Scientist: The target is kinesin light chain from Triparma laevis: MMNIAIVYQIMKDFGEAEELYERALEGKEGQLGKDHESTIRCARNIKLCLEASGNDERLAQLLAAYPKLKTN

The starting antibody Fv, numbered sequentially along each chain, is: VH: EVQLVQSGAEVKKPGSSVKVSCKASGGTFRSFDISWVRQAPGQGLEWMGGYNNYRGTANYAQKFQGRVTITADESTSTAYMELSSLRSEDTAVYYCARIELLLTPGGRFFIPVMDYWGQGTLVTVSS VL: DIQMTQSPSSLSASVGDRVTITCRASQSIFFDLNWYQQKPGKAPKLLIYDASTLQSGVPSRFSGSGSGTDFTLTISSLQPEDFATYYCQQSFDYPFTFGQGTKLEIK

Predicted starting complex, target first:
């Protein structure tokens, strides 16, 4: 799932990439919880994708849910 | 195979500007972001800024904010970095580098890296 | 901007020695740390990404470790061709800053 999302991101098909990333994050949150290393790393990848696409509203929501991803 | 070819060495006077070009070949230019990194003689690497081809915007390291302008021309697959108000301490080799997304083992995450670099452009600032 | 601090700034070692170079980030960057090798007159070359993953073609004597703020590059048995300057670089957030470098000299 992540490989496919990364290909979409490279192709600048950000809508598709973001949808796949969100599904991956939701799955990891359910299986591992929000504090698990794998979940946080997934959220960090989504952060970079949202910054690249300029989806500022979703980026703000993500950083509120994952404050460890903020740069001081 | 991606190749980055930069414009030739330049000698500039203090107070002037320099514009270095970086032409990409062997891949889709719009698929990758370009970074600019400089290195003064005997010194370390300094990340200057990058260009987001999707948004058409640049981002800059705080040190260079206000003096550097990074642009791109997608039709020619060429990125540009212009540094203004040159000083002697701006004497450096200026590199362009492509940001690539590499997969971690197991394919679960990506990490941005600079895996392809131009040959470098020496800019000498002297009176 | 996230600051990256390398230690030592330079070192001398003999062929066959184990060499360790450290890198510290000014805030947690999780595993988003890359290592580059630069030989005189050449552009930097990616060695390690994701703190510990070797780039294709990099000899297995190179290894990386660490997470959060503290990272280490190790060369298990130093070879003459490893004379170079080594840089860490974070890819957690823009600007993607570098450490100041570690110059490795072979005795």
């Amino acid at each position: 799932m992540m490989n496919i999302a990364i290909v979409y991101q490279i192709m600048k098909d950000f809508g598709e990439a973001e949808e796949l990333y969100e599904r991956a994050l939701e799955g990891k949150e359910g299986q591992l919880g929000k504090d698990h290393e794998s979940t946080i790393r997934c959220a960090r990848n989504i952060k970079l994708c949202l910054e690249a696409s300029g989806n500022d509203e979703r980026l703000a929501q993500l950083l509120a849910a994952y404050p460890k991803l903020k740069t001081n | 195979e991606v190749q980055l070819v930069q414009s030739g060495a330049e000698v500039k006077k203090p107070g002037s500007s320099v514009k270095v070009s970086c032409k990409a070949s062997g891949g889709t230019f719009r698929s990758f972001d370009i970074s600019w990194v400089r290195q003064a003689p005997g010194q370390g690497l300094e990340w200057m800024g990058g260009y987001n081809n999707y948004r058409g915007t640049a981002n800059y390291a705080q040190k260079f904010q206000g003096r550097v302008t990074i642009t791109a021309d997608e039709s020619t697959s060429t990125a540009y970095m212009e540094l203004s108000s040159l000083r002697s301490e701006d004497t450096a080799v200026y590199y362009c580098a492509r940001i690539e997304l590499l997969l971690t083992p197991g394919g679960r995450f990506f990490i941005p890296v600079m895996d392809y670099w131009g040959q470098g452009t020496l800019v000498t600032v002297s009176s | 901007d996230i600051q990256m601090t390398q230690s030592p700034s330079s070192l001398s070692a003999s062929v066959g020695d184990r060499v360790t170079i450290t890198c510290r980030a000014s805030q947690s960057i999780f595993f988003d740390l890359n290592w580059y090798q630069q030989k005189p007159g050449k552009a930097p070359k990616l060695l390690i990404y994701d703190a510990s993953t070797l780039q294709s073609g990099v000899p297995s004597r190179f290894s990386g470790s660490g997470s959060g703020t503290d990272f280490t590059l190790t060369i298990s048995s130093l070879q003459p061709e490893d004379f170079a300057t080594y840089y860490c670089q974070q890819s957690f957030d823009y600007p993607f800053t570098f450490g100041q470098g570690t110059k490795l000299e072979i005795k």

Colleague: All structures and outcomes here are computed, not measured.

Scientist: Round one pairs heavy-chain E100S with light-chain F30L. Glu100 has no steady target contact, and Phe30 rests on target Ile40. What happens?

Colleague: The design is predicted to bind more tightly and becomes the current lead. Leu30 keeps target Ile40 and adds Arg44, while Ser100 makes no steady contact. Leucine may fit this patch better, though either mutation could be responsible.

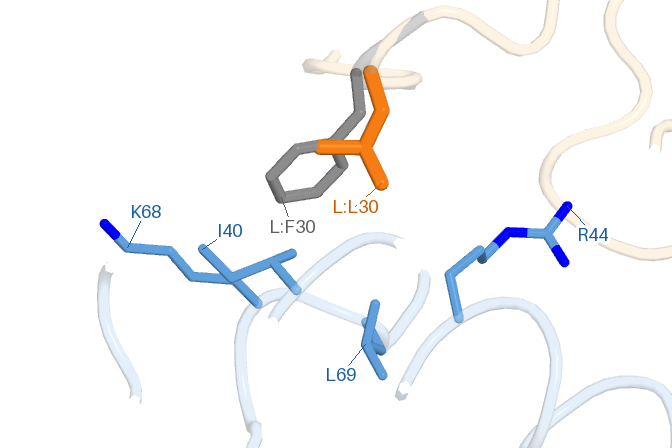
Light-chain F30L near target Ile40 and Arg44, with the old side chain gray, the new one orange and target residues blue. Here and below, any dashes link polar atoms that lie close in one sampled model; some don't hold up in repeat predictions, and the text doesn't count them.

Scientist: What about heavy-chain Y54R/R55I? Tyr54 packs against target Lys12, Phe14 and Ser53. Arg55 lies along target Ala52 to Gly54 and hydrogen-bonds to the Glu51 backbone.

Colleague: Predicted binding is much weaker. Arg54 loses target Lys12 and Ser53, and Ile55 only grazes its neighbors. Arginine may be repelled by Lys12, and isoleucine's side chain cannot hydrogen-bond.

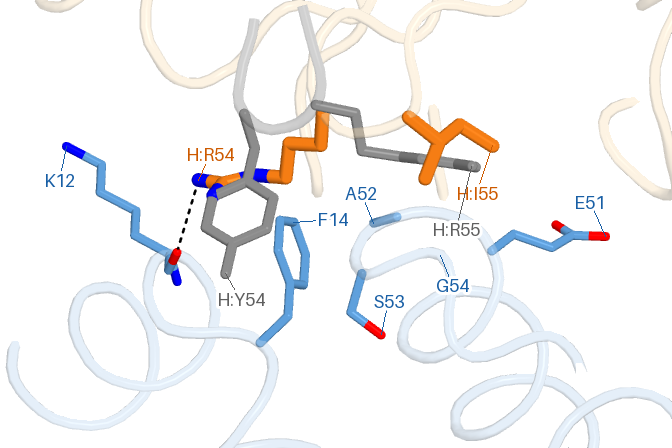
Heavy-chain Y54R/R55I near target Lys12, Phe14 and Glu51 to Gly54.

Scientist: And heavy-chain Y54W/R55Q/L101D? That also replaces Leu101, which sits on target Gln9 and Ile10.

Colleague: It is predicted to bind far more weakly. Trp54 keeps target Lys12 and Phe14, Gln55 keeps only Ser53, and Asp101 just brushes Lys12. A carboxylate probably substitutes poorly for leucine beside Ile10.

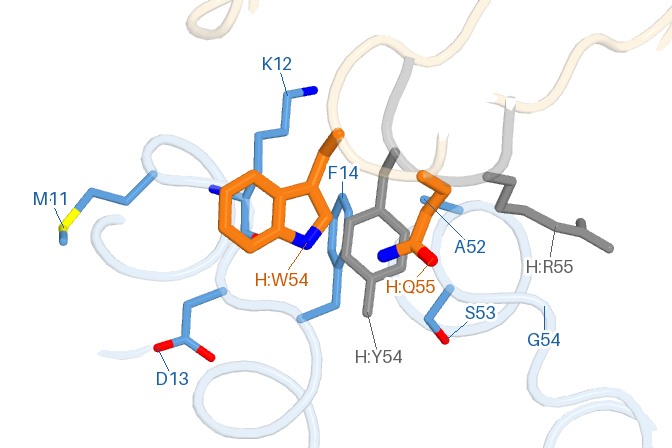
Heavy-chain Y54W/R55Q near target Lys12, Phe14 and Ser53.

Scientist: Suppose Leu101 stays, and heavy-chain Y54W/R55E changes only the pair flanking target Ser53?

Colleague: That too is predicted to bind much more weakly. Trp54 again holds target Lys12 and Phe14, and Glu55 only Ser53. Glutamate cannot donate a hydrogen bond to the target backbone and may be repelled by Glu51.

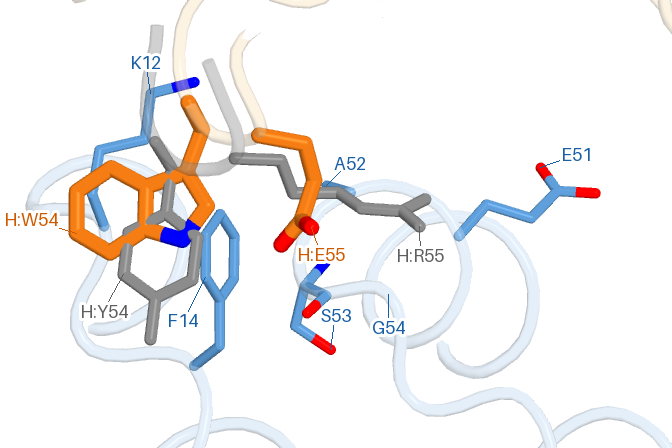
Heavy-chain Y54W/R55E near target Lys12, Phe14, Glu51 and Ser53.

Scientist: Heavy-chain F29P/Y54F/R55K keeps a ring and a positive charge at that site. Phe29 has no steady target contact.

Colleague: The design is predicted to bind more weakly. Phe54 and Lys55 reproduce the old contacts, so those don't explain it. Pro29, also without steady contact, might alter the shape of CDR-H1.

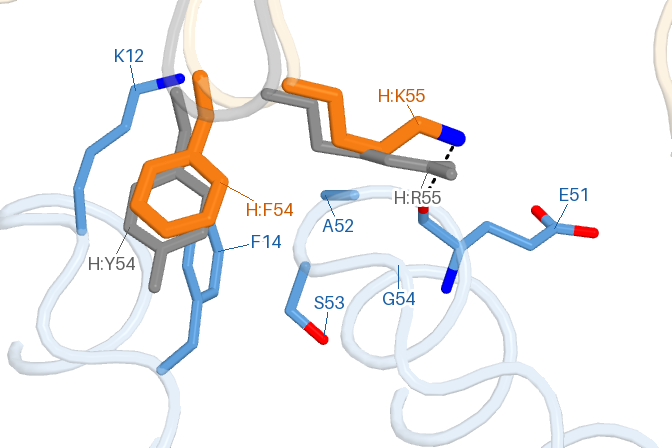
Heavy-chain Y54F/R55K near target Lys12, Phe14 and Glu51 to Gly54.

Scientist: Next is heavy-chain G106N/F110H with light-chain D93T. Gly106 grazes target Asn3, and Phe110 packs among target Ile6, Gln9, Asn45 and Leu48. Asp93 forms a salt bridge with target Lys47 and a hydrogen bond with Thr71.

Colleague: It is predicted to bind far more weakly, and the complex is too uncertain to read contacts from. Histidine may be too polar for that hydrophobic patch, and threonine lacks the charge to pair with target Lys47.

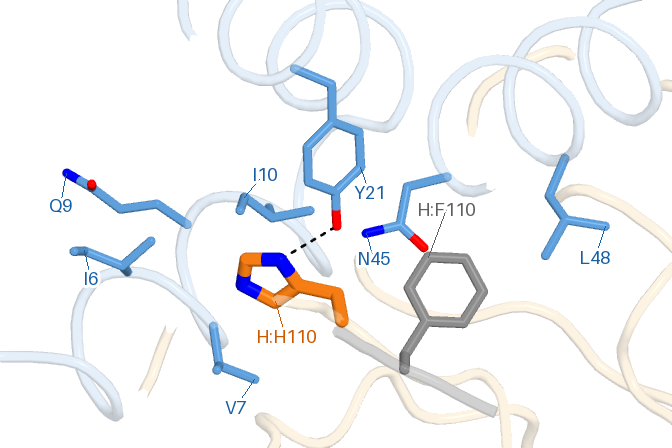
Heavy-chain F110H near target Ile6, Gln9, Asn45 and Leu48.

Scientist: How about heavy-chain F109N with light-chain Q27T/D93L? Phe109 covers target Ser38, Arg41 and Cys42. Gln27 hydrogen-bonds to the target backbone at Lys70 and Asn72, and Asp93 pairs with Lys47.

Colleague: Predicted binding falls sharply. Asn109 keeps target Arg41 and hydrogen-bonds to Asn45, but Thr27 loses contact and Leu93 merely packs against target Lys47 and Leu69. The lost light-chain polar bonds plausibly contribute.

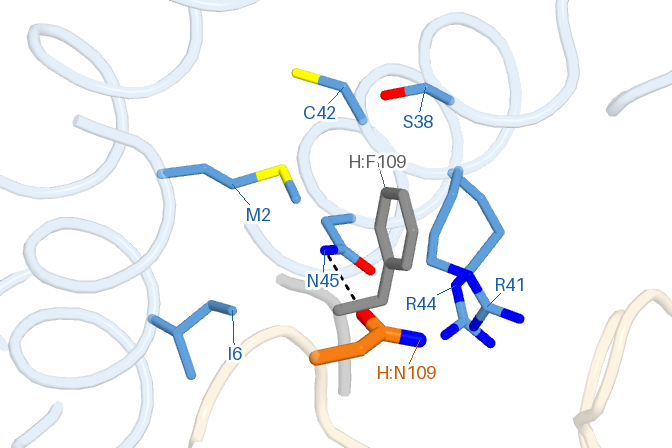
Heavy-chain F109N near target Ser38, Arg41, Cys42 and Asn45.

Scientist: Heavy-chain N52Y with light-chain Q27E replaces residues that both bond to the target backbone, Asn52 at Ala52 and Gln27 at the C-terminus.

Colleague: This one is predicted to bind more weakly. Tyr52 packs against target Glu51 and Ala52 without the hydrogen bond, and Glu27 only skims Asn72. Both sites probably prefer an amide, which can donate to a backbone carbonyl.

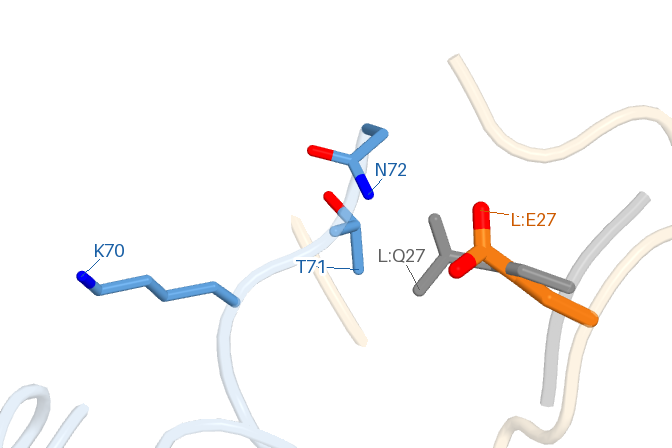
Light-chain Q27E near target Lys70, Thr71 and Asn72.

Scientist: What if heavy-chain N52Y comes with light-chain F92E? Phe92 packs against target Arg44 and Leu69, and its backbone bonds to Arg44.

Colleague: The pair is predicted to bind much more weakly, with no reliable placement on the target. It fares worse than the previous N52Y design, suggesting that the ring's packing matters more than a possible charge pair with target Arg44.

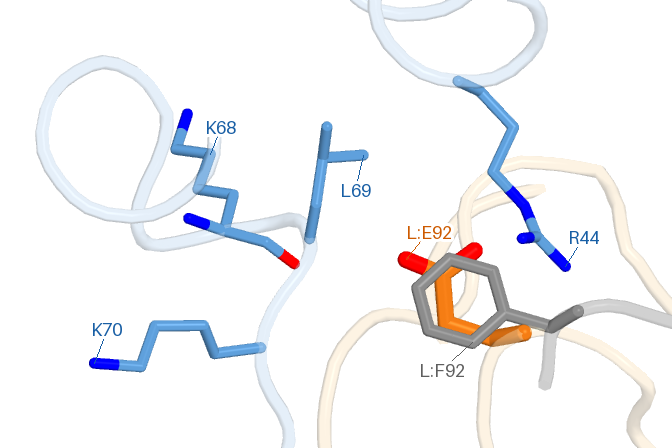
Light-chain F92E near target Arg44 and Leu69.

Scientist: Heavy-chain R55K/L101V shortens the residues beside target Glu51 to Gly54 and target Gln9 and Ile10. Does that matter?

Colleague: It is predicted to bind more weakly. Lys55 retains the backbone hydrogen bond but loses target Gly54, and Val101 hardly reaches Ile10. Reach may matter at either position.

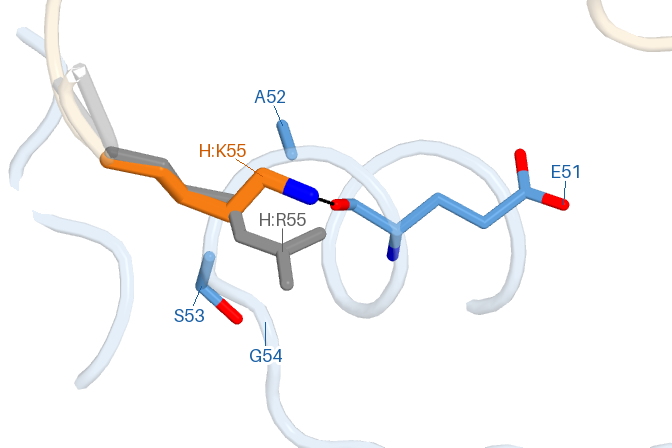
Heavy-chain R55K near target Glu51 to Gly54.

Scientist: Now heavy-chain L103I/G106A/F109W, all in CDR-H3. Leu103 rests on target Ile6, Gly106 grazes Asn3, and Phe109 covers Ser38, Arg41 and Cys42.

Colleague: Weaker binding is predicted. Trp109 trades target Ser38 for Met2, Ile103 scarcely meets Ile6, and Ala106 has no steady contact. Heavy-chain Leu101 also loses its packing, so the altered shapes may shift the loop.

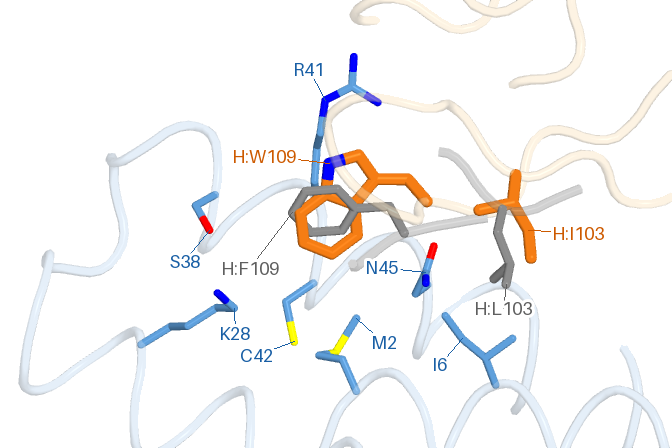
Heavy-chain L103I/F109W near target Met2, Ile6, Arg41 and Cys42.

Scientist: And heavy-chain Y54H/R108Y? Tyr54 sits on target Lys12, Phe14 and Ser53, while Arg108 lies near the like-charged target Lys28.

Colleague: It is predicted to bind about as tightly as the current lead, which stays. Tyr108 packs against target Met2, Asn3 and Ile6, and its backbone bonds to Asn45. His54 keeps only target Phe14, so a gain and a loss may cancel.

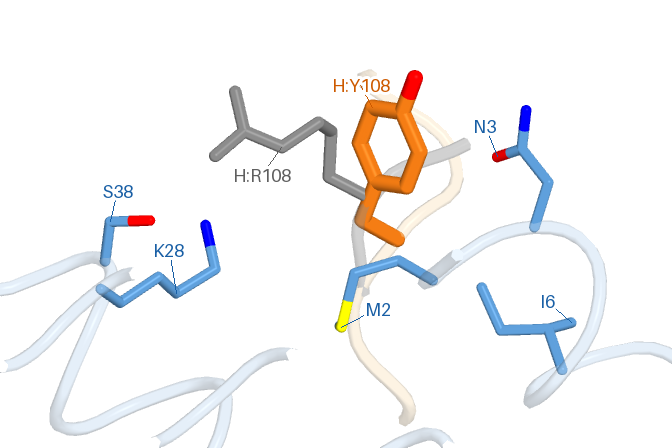
Heavy-chain R108Y near target Met2, Asn3, Ile6 and Lys28.

Scientist: Then heavy-chain R108S/M114L with light-chain F31Y. Arg108 is near target Lys28, Met114 has no steady contact, and Phe31 lies against target Glu37 and Arg41.

Colleague: This design is predicted to bind more tightly and becomes the current lead. Tyr31 keeps the packing and adds a hydrogen bond to target Glu37. Ser108 only brushes target Met2 and Ile6, and Leu114 makes no steady contact. The new bond and the removal of repulsion from Lys28 may both help.

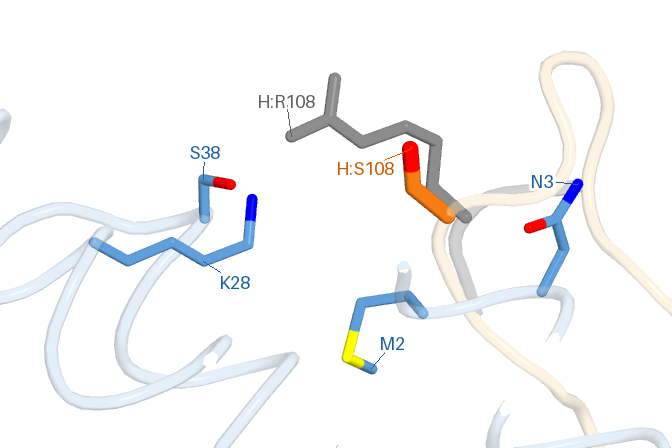
Heavy-chain R108S near target Met2, Asn3 and Lys28.

Scientist: What does heavy-chain S31I/Y54I/P112W do? Ser31 grazes target Ile10 and Lys12, Tyr54 holds its patch around Phe14, and Pro112 rests on Leu48.

Colleague: It is predicted to bind far more weakly. Ile54 moves over to target Leu48, Glu51 and Ala52, Ile31 loses contact, and Trp112 hardly touches Leu48. Losing the ring at 54 or adding bulk at 112 may displace the antibody.

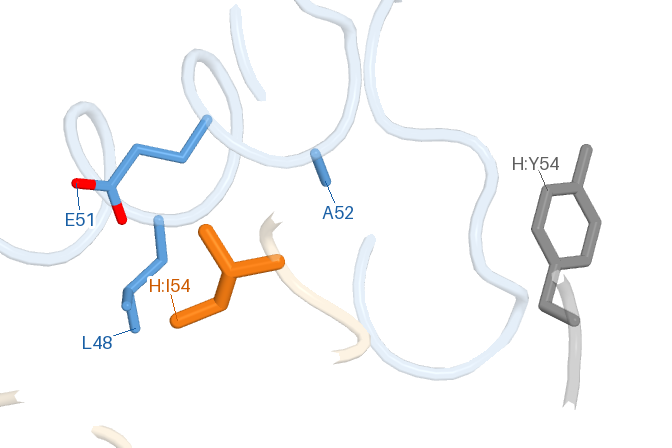
Heavy-chain Y54I near target Leu48, Glu51 and Ala52, with the old binder overlaid on the new pose.

Scientist: Consider heavy-chain T104D with light-chain I29V/Y94K. Thr104 just brushes target Arg41, and the others have no steady contact.

Colleague: Tighter binding is predicted, making this the current lead. The new residues add no direct contacts. Elsewhere, the heavy-chain Ser108 backbone bonds to target Asn45, while heavy-chain Arg55 loses its backbone bond and Leu101 leaves target Gln9. Asp104 may be attracted to Arg41, but the contacts give no clear explanation.

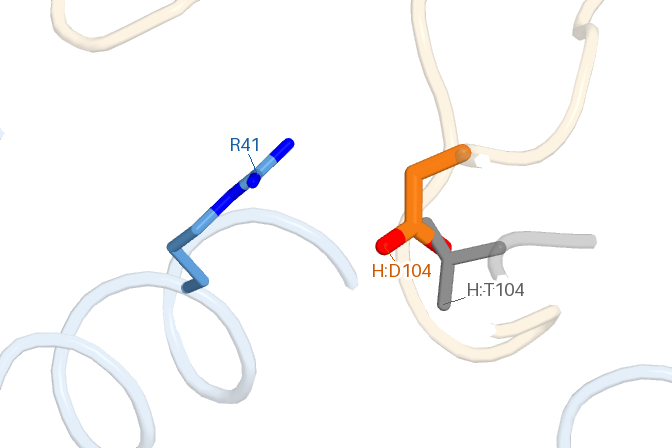
Heavy-chain T104D near target Arg41.

Scientist: How do heavy-chain N52E and light-chain L30D fare? Asn52 bonds to the target Ala52 backbone, and Leu30 packs against target Ile40.

Colleague: Together they are predicted to bind much more weakly. Glu52 only skims target Glu51 and Ala52, and Asp30 leaves Ile40, grazing Arg41. These acids probably can't replace a hydrogen-bond donor and a hydrophobic contact.

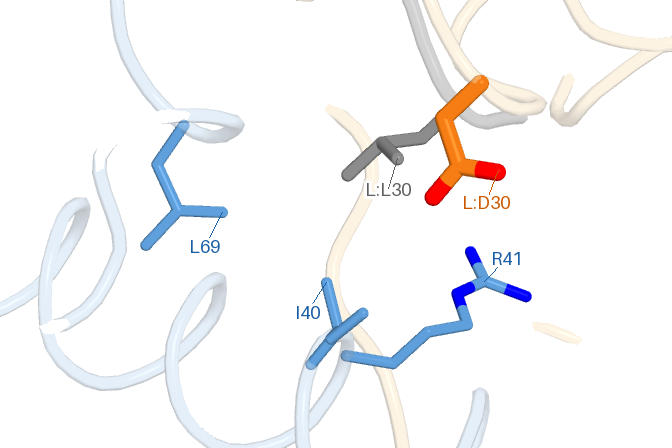
Light-chain L30D near target Ile40 and Arg41.

Scientist: And heavy-chain S31Y/F110I with light-chain D93W? Ser31 grazes target Lys12, Phe110 covers Ile6, Gln9 and Ile10, and Asp93 bonds to Lys47 and Thr71.

Colleague: Predicted binding is far weaker. Tyr31 meets target Met11, and Ile110 keeps Ile6 but trades Gln9 and Ile10 for Asn45 and Leu48. Trp93 packs along target Leu69 to Thr71 without the salt bridge, and light-chain Gln27 loses its bond to Lys70. Tryptophan may crowd the target's tail.

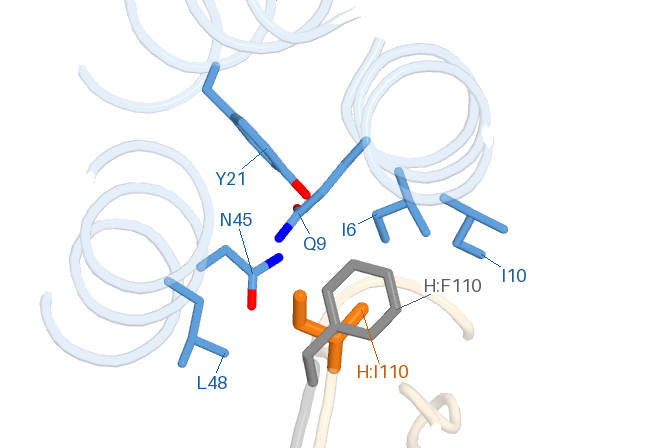
Heavy-chain F110I near target Ile6, Gln9, Ile10, Asn45 and Leu48.

Scientist: Which design comes out best overall?

Colleague: The one carrying heavy-chain E100S/T104D/R108S/M114L and light-chain I29V/F30L/F31Y/Y94K. It is predicted to bind much more tightly than the start, with a confidently modelled interface: VH: EVQLVQSGAEVKKPGSSVKVSCKASGGTFRSFDISWVRQAPGQGLEWMGGYNNYRGTANYAQKFQGRVTITADESTSTAYMELSSLRSEDTAVYYCARISLLLDPGGSFFIPVLDYWGQGTLVTVSS VL: DIQMTQSPSSLSASVGDRVTITCRASQSVLYDLNWYQQKPGKAPKLLIYDASTLQSGVPSRFSGSGSGTDFTLTISSLQPEDFATYYCQQSFDKPFTFGQGTKLEIK

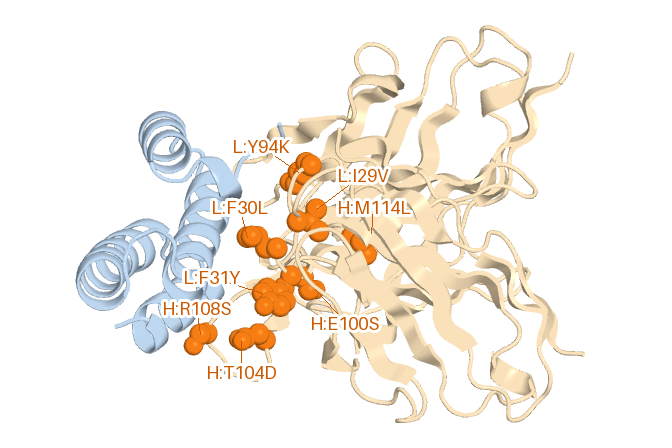
The final complex, with the target pale blue, the binder pale orange and side chains that differ from the start as orange spheres.

Scientist: So what does this target want from a binder?

Colleague: The predictions favor hydrophobic packing on its helices: heavy-chain Leu103 and Phe110 around target Ile6, Phe109 on Met2 and Arg41, and Pro112 on Leu48. Light-chain Leu30 covers target Ile40, and Phe92 covers Leu69.

They also favor complementary charges, with light-chain Asp32, Asp50 and Asp93 facing target Arg44, Arg41 and Lys47, and a neutral heavy-chain residue 108. Hydrogen-bond donors suit heavy-chain Asn52 at the target Ala52 backbone, light-chain Gln27 at the target's tail and light-chain Tyr31 at target Glu37. A ring at heavy-chain 54 and arginine at 55 suit the patch formed by target Phe14 and Ala52 to Gly54.

Because mutations come in groups, individual preferences remain inferences. Still, the predictions argue against putting acids in place of hydrophobic contacts or amide donors, removing light-chain Asp93, or replacing heavy-chain Phe109 and Phe110.